# Side-chain swaps in a minibinder against a Kirola-like protein

The target was a Kirola-like protein from Salvia.

Target sequence: MGKLVSQRNIKWEGDLFNLFLFPYQFAQVAPQTVHSCDILAGSWGTVGSTILWTYNVGGAKNVAKEIVEAIDKKKKSIAYKVIEGDPLKFYSEFKIICEVHESSGHDNLVTYTLEYEKRNVESPEPTGFMDLLLHQFSKEVDDCSHRLQPN

Starting binder sequence: MSREEREEEEEELEEEVLELSRELTREYERKTGNEAYVILAEDEDEKTASITLYDGDDDSEIKSATETVDSGESFYYYELSFLKYFFYFLFSNR

Backbone model:
Amino acid sequence: MGKLVSQRNIKWEGDLFNLFLFPYQFAQVAPQTVHSCDILAGSWGTVGSTILWTYNVGGAKNVAKEIVEAIDKKKKSIAYKVIEGDPLKFYSEFKIICEVHESSGHDNLVTYTLEYEKRNVESPEPTGFMDLLLHQFSKEVDDCSHRLQPN
Amino acid sequence: MSREEREEEEEELEEEVLELSRELTREYERKTGNEAYVILAEDEDEKTASITLYDGDDDSEIKSATETVDSGESFYYYELSFLKYFFYFLFSNR
Repeated sequence: MGKLVSQRNIKWEGDLFNLFLFPYQFAQVAPQTVHSCDILAGSWGTVGSTILWTYNVGGAKNVAKEIVEAIDKKKKSIAYKVIEGDPLKFYSEFKIICEVHESSGHDNLVTYTLEYEKRNVESPEPTGFMDLLLHQFSKEVDDCSHRLQPN
Repeated sequence: MSREEREEEEEELEEEVLELSRELTREYERKTGNEAYVILAEDEDEKTASITLYDGDDDSEIKSATETVDSGESFYYYELSFLKYFFYFLFSNR
């Protein structure tokens, strides 16, 4: 079992944790990273719900089906487990945990944790996926917040 | 020491590691004007802990450290040591 952890500040006018909890807006907020985000089972914002993601990795279309494994509203943490899709070509286990730490103003500190098990010895560390979260996805969210602010 | 007490100490160490990581990136950004980020990596099978500091503009590696964790020791203890070393390496010449 391997683990990567990194953090990033994201400016967001609303409740950033609510954005992660109800991610149906991601294709509008982060269109260069997220092509689509569709609920397949359960309800948005609930443990056990299943979401289908189509997303961009270095110009290539990737697909992942994720189940919401855990939600902790006091810590503002949500955990997604990949149950089907492109990440499982390299990993027998792959989980994404997002935790939001609100500071003063509209600054949010997000902690991204990847917990994984390599399927093969040749499987890479998932640093590319962490980079996607930090520099593609999070950057687009941050940029969108500024562009949606008319004043 | 109970299992619960040990788990609480691990959580406190994790919080300290993450706080020091943020301080490191803030200090780098203050001194250079460039954004930075830290990736913490742990491998339970290989018993390795590592930290890498990256430049946030071009994703280049600024500094990296990796060590095998001694049996029974916390990964976070090694990560704290790496972060203190990174501060010394990057900023002690001023």

All structures and binding outcomes described here were predicted by computation, and none was measured.

## L18I, R22Q, E42K and G56M

Together, L18I, R22Q, E42K and G56M were predicted to render the binder less potent. The helix residues I18 and Q22 still met target Q7, and the loop residue M56 only grazed the target. On the binder's first strand, K42 kept its backbone hydrogen bond to target K3 but brought positive charges together. That repulsion was a plausible cause, though the variant did not isolate it. The starting design remained the incumbent.

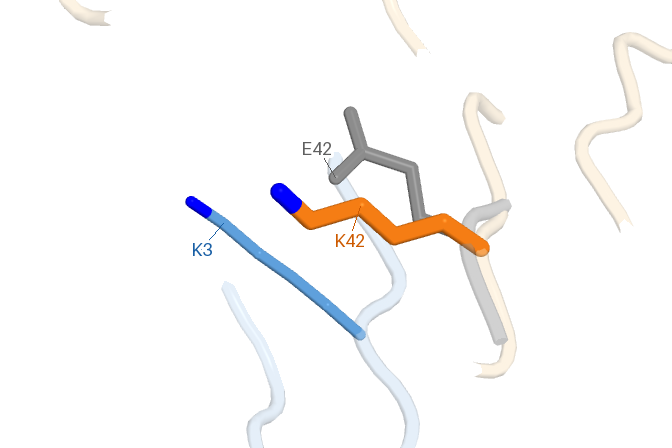
E42K is shown beside target K3, with the old side chain gray, the new one orange and the target's residues blue. These views use one predicted model apiece and draw its polar contacts as dashes; the discussion ignores those that don't recur across predictions.

## G56A

The computed call for G56A alone was that binding stayed about flat. The loop glycine had made no steady target contact, and the added methyl group only brushed target H135, while binder R22 stopped resting against target Q7. The swap was not kept.

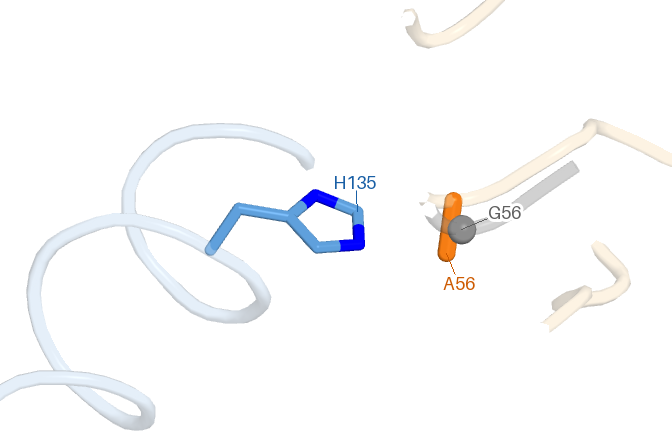
G56A is shown with target H135.

## Y37S

For predicted binding, Y37S was beneficial. The tyrosine, on the first strand, had lain against L134 and H135 in a target helix, whereas the small serine hydrogen-bonded to H135. Salt bridges also appeared from binder E35 to target R8 and from binder E42 to target K3. Removing the ring may have let the strand settle into these polar pairings. This variant became the incumbent.

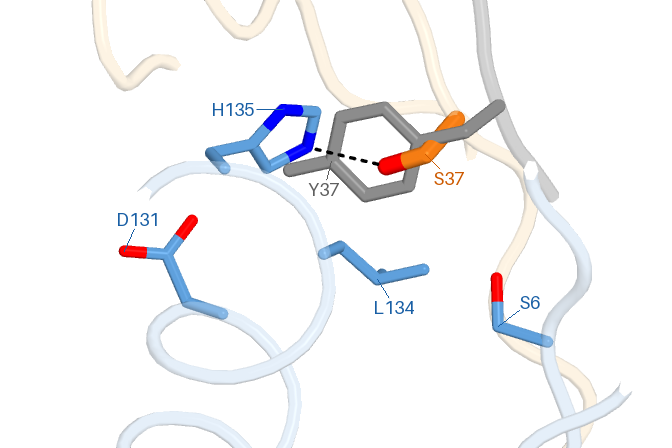
Y37S is shown with target S6, D131, L134 and H135.

## R22I, I39V, L40R and E42D

The combination of R22I, I39V, L40R and E42D rendered the binder far less potent in the prediction. In the incumbent, R22 had hydrogen-bonded to target Q7, I39 had touched target L4 and M130, and L40 and E42 had paired through their backbones with target V5 and K3. The variant could not be placed reliably on the target, so its contacts were unknown and no single swap could be blamed. It was discarded.

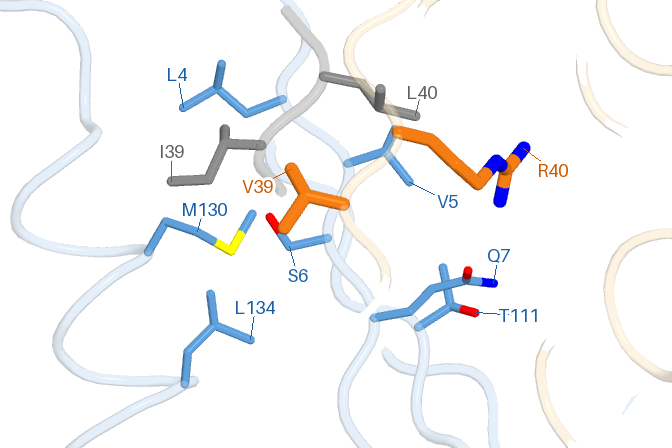
L40R and I39V are shown with target L4, V5, S6, Q7, T111, M130 and L134.

## L18D, R22E, I39T and E42R

With L18D, R22E, I39T and E42R, the call was that predicted binding fell steeply. Again no dependable bound structure emerged. The swaps made the hydrophobic contact residues L18 and I39 polar and reversed the charges of R22 and E42, the latter a salt-bridge partner of target K3. Any of these might have contributed, and the incumbent stayed.

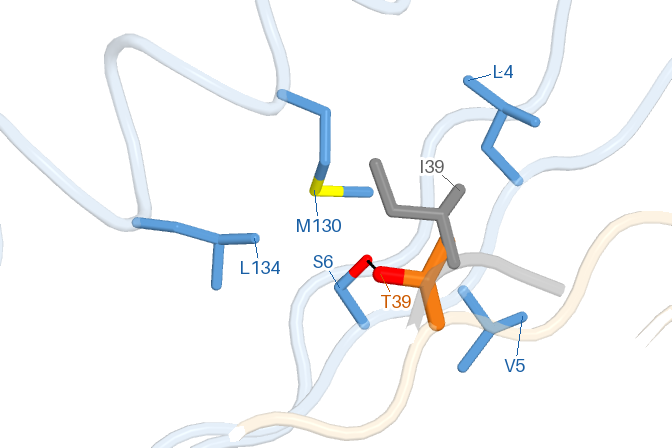
I39T is shown with target L4, V5, S6, M130 and L134.

## A41W

A41W was strongly detrimental to modelled binding. The alanine, which only skimmed target K3 and L4, sat between binder residues whose backbones bonded to the target strand. With tryptophan there, the binding arrangement became uncertain. The large ring probably had no room between the paired proteins, and alanine was retained.

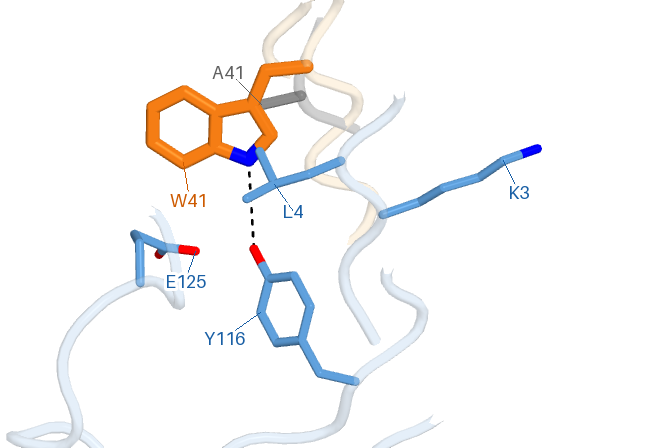
A41W is shown with target K3, L4, Y116 and E125.

## D45R

D45R was predicted to leave the binder about as potent as the incumbent. The loop aspartate had hydrogen-bonded to the backbone of target M1 but lay near the like-charged target E117. Arginine shed both interactions and made only glancing contact with target M1 and K118. The loss and the relief may have cancelled, and the swap was not adopted.

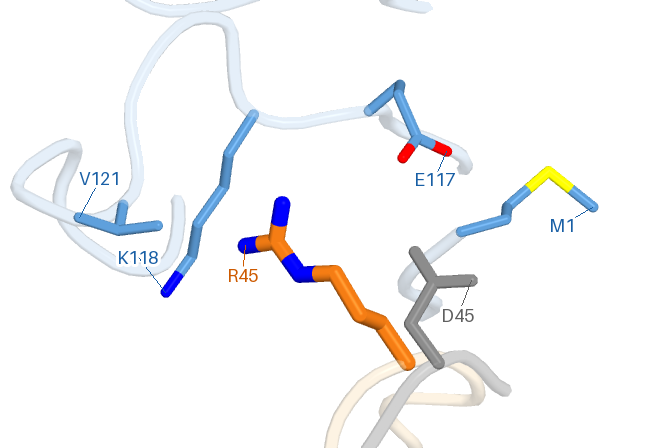
D45R is shown with target M1, E117, K118 and V121.

## D59K

For D59K, the computed call was that binding went up. This loop aspartate had sat close to the equally negative target D131. Lysine lay against D131 and formed a salt bridge with it, and binder Y54 gained a hydrogen bond to the same residue. Turning repulsion into attraction likely outweighed the loss of side-chain contact between binder L40 and target V5. The variant became the incumbent.

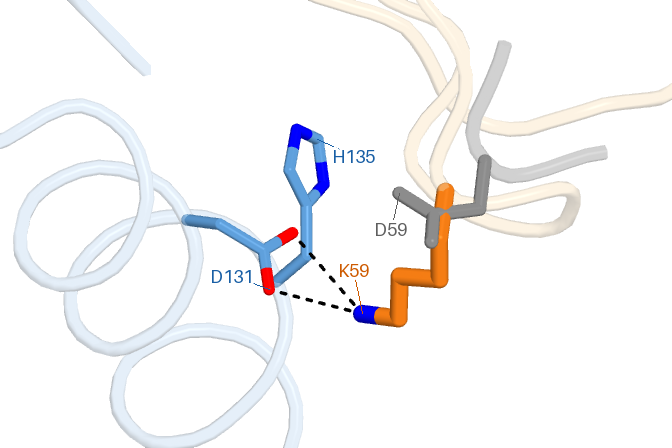
D59K is shown with target D131 and H135.

## V38L

For predicted binding, V38L was highly detrimental. Valine, on the first strand, had made a backbone hydrogen bond to target S6; leucine bonded to the backbone of target Q7 instead, and the binder shifted. Despite new contacts with target S103 and L134, binder L18 lost its contact with Q7 and R22 its hydrogen bond there. The larger side chain seemed to disturb the strand's alignment, and valine stayed.

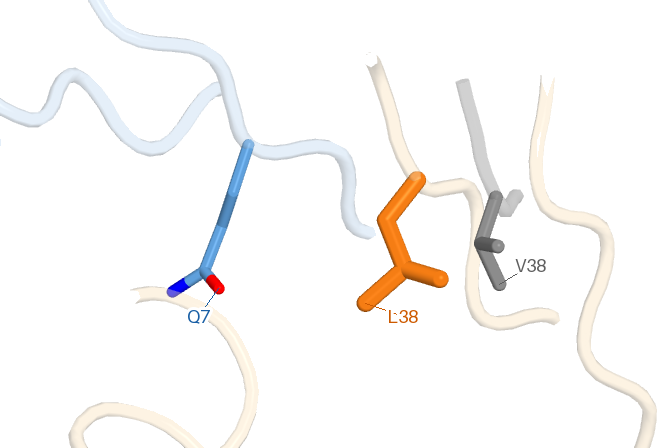
V38L is shown with target Q7.

## Y54R

Y54R was expected to render the binder much less potent. The tyrosine, on the second strand, had hydrogen-bonded to target D131 and rested against both D131 and target H135. Arginine formed a salt bridge with D131, but the H135 contact disappeared, as did the salt bridge from binder K59. The arginine apparently displaced an existing charge partner while giving up the ring's contacts. It was rejected.

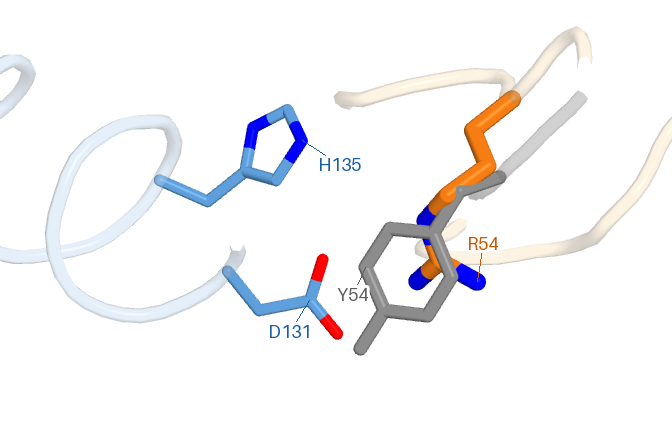
Y54R is shown with target D131 and H135.

## V38I

The call for V38I was a large drop in modelled binding. As with leucine, the backbone hydrogen bond moved from target S6 to Q7, and this time binder E42 lost its salt bridge with target K3. Isoleucine shares valine's branching, so the slight extra bulk was the likelier problem. The incumbent was unchanged.

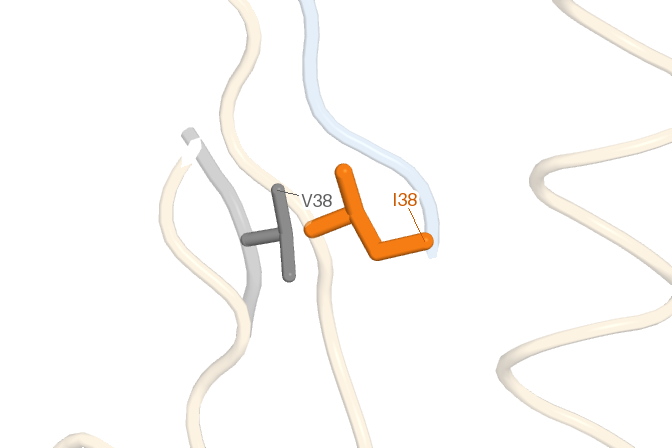
V38I is shown with no target residue near enough to be drawn.

## S37F, G56A, K59E and F82L

Taken together, S37F, G56A, K59E and F82L were roughly neutral for predicted binding. F37 exchanged serine's hydrogen bond to target H135 for contact with target R8 and L134. E59 gave up the salt bridge to target D131 and made no steady contact, A56 grazed H135, and position 82 stayed off the interface. Gains elsewhere, including a hydrogen bond from binder Y76 to target K3, may have offset the losses. None of the swaps was carried forward.

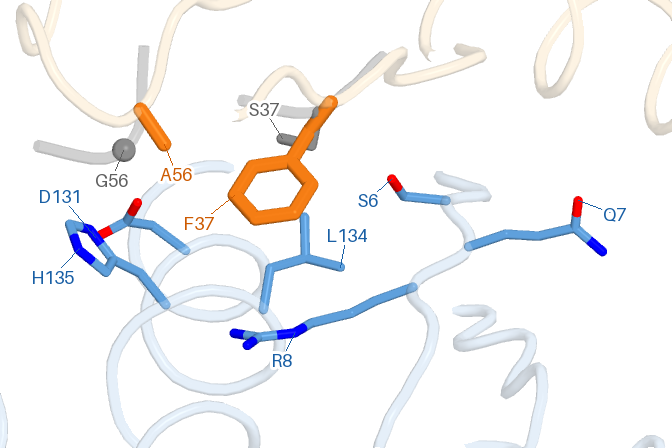
S37F and G56A are shown with target S6, Q7, R8, D131, L134 and H135.

## R22L, S37Y, I39W and Y54H

R22L, S37Y, I39W and Y54H jointly rendered the binder neither clearly more nor less potent in the prediction. L22 kept contact with target L109 but could not hydrogen-bond to target Q7, and H54 lost steady contact with the target. Meanwhile Y37 lay against target R8, L134 and H135, and W39 spread beyond target L4 and M130 to S6, T127, D131 and L134. Broader aromatic contact may have compensated for lost polar bonds. The incumbent stayed.

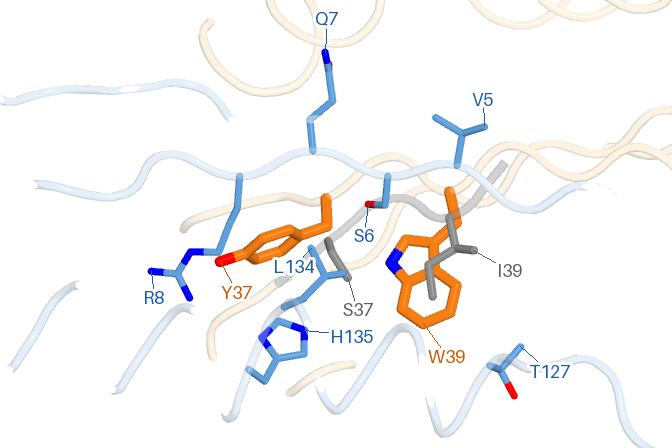
I39W and S37Y are shown with target V5, S6, Q7, R8, T127, L134 and H135.

## L24V, G56A, E61V and E67A

For L24V, G56A, E61V and E67A together, the call was that predicted binding rose. Only A56 touched the target, settling against H135 where glycine had merely brushed it. Binder I39 also gained contact with target T127, and L40 regained it with target V5. G56A alone had made little difference in the starting design, so it could not be given the credit, and the other swaps may have acted indirectly. All were carried into the new incumbent.

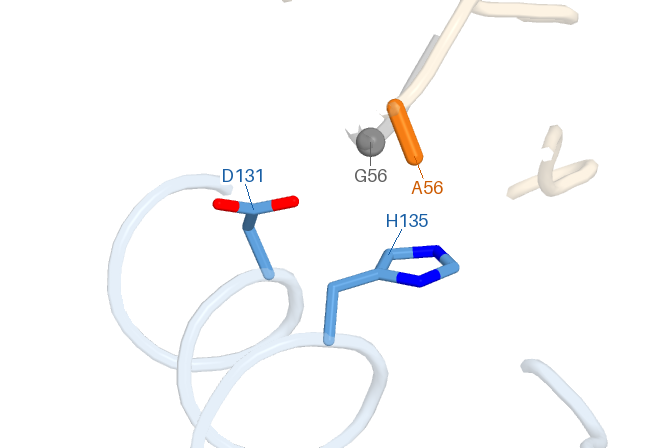
G56A is shown with target D131 and H135.

## Y54I

Y54I was detrimental to computed binding. Isoleucine, lacking tyrosine's reach and hydroxyl group, made no steady contact with target D131 or H135. As with arginine, losing the ring's contacts probably mattered; the earlier histidine variant may have been cushioned by its accompanying swaps. Tyrosine was kept.

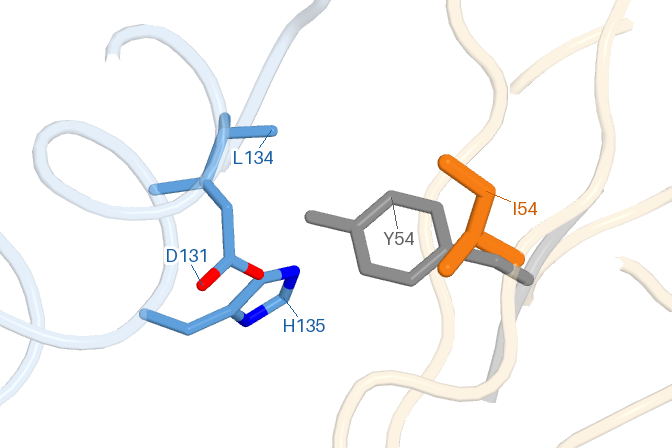
Y54I is shown with target D131, L134 and H135.

## L40E

L40E was predicted to render the binder far less potent. Glutamate preserved leucine's backbone hydrogen bond and contact with target V5, although binder I39 lost touch with target T127, and Y54 with target H135. These small changes did not fully explain so large a fall, but a charge pressed against a hydrophobic valine was probably unfavorable. The swap was discarded.

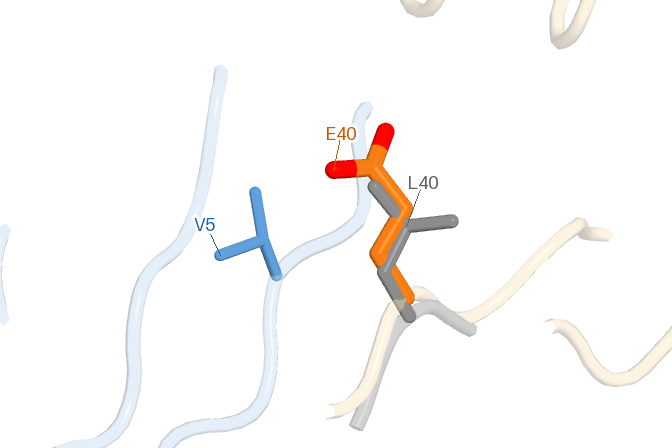
L40E is shown with target V5.

## The final design

The best design carried L24V, Y37S, G56A, D59K, E61V and E67A. It was predicted to bind far better than the starting design, with a confidently modelled interface.

Final binder sequence: MSREEREEEEEELEEEVLELSREVTREYERKTGNEASVILAEDEDEKTASITLYDADDKSVIKSATATVDSGESFYYYELSFLKYFFYFLFSNR

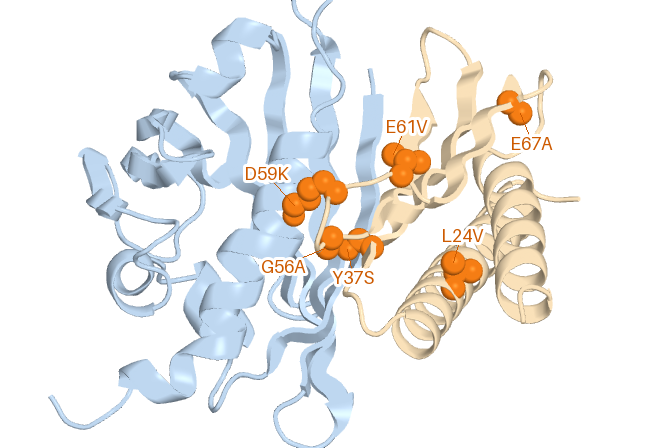
The final complex is shown with the target pale blue, the binder pale orange and the side chains that differ from the start as orange spheres.

## What the target asked of a binder

The predictions favored a binder strand paired with the target's N-terminal strand, through backbone bonds from binder V38, L40, E42 and E44 to target S6, V5, K3 and M1. Along it they favored valine at 38, hydrophobic residues at 39 and 40, a small residue at 41 and, less certainly, glutamate at 42 opposite target K3. Binder L18 and R22 supported this pairing at target Q7 and L109, though neither was varied alone.

Against the target helix, the predictions favored serine at binder position 37 to hydrogen-bond with H135, tyrosine at 54 to span D131 and H135, and lysine at 59 to pair with D131. Alanine at 56 fitted beside H135, but its own contribution was unproven. Alternatives at 37, 54 and 59 held level only alongside other swaps, whereas loop position 45 tolerated either charge.

The changes to avoid, according to the predictions, were extra bulk at binder positions 38 and 41, a charge at 40, and replacement of Y54 without compensating contacts.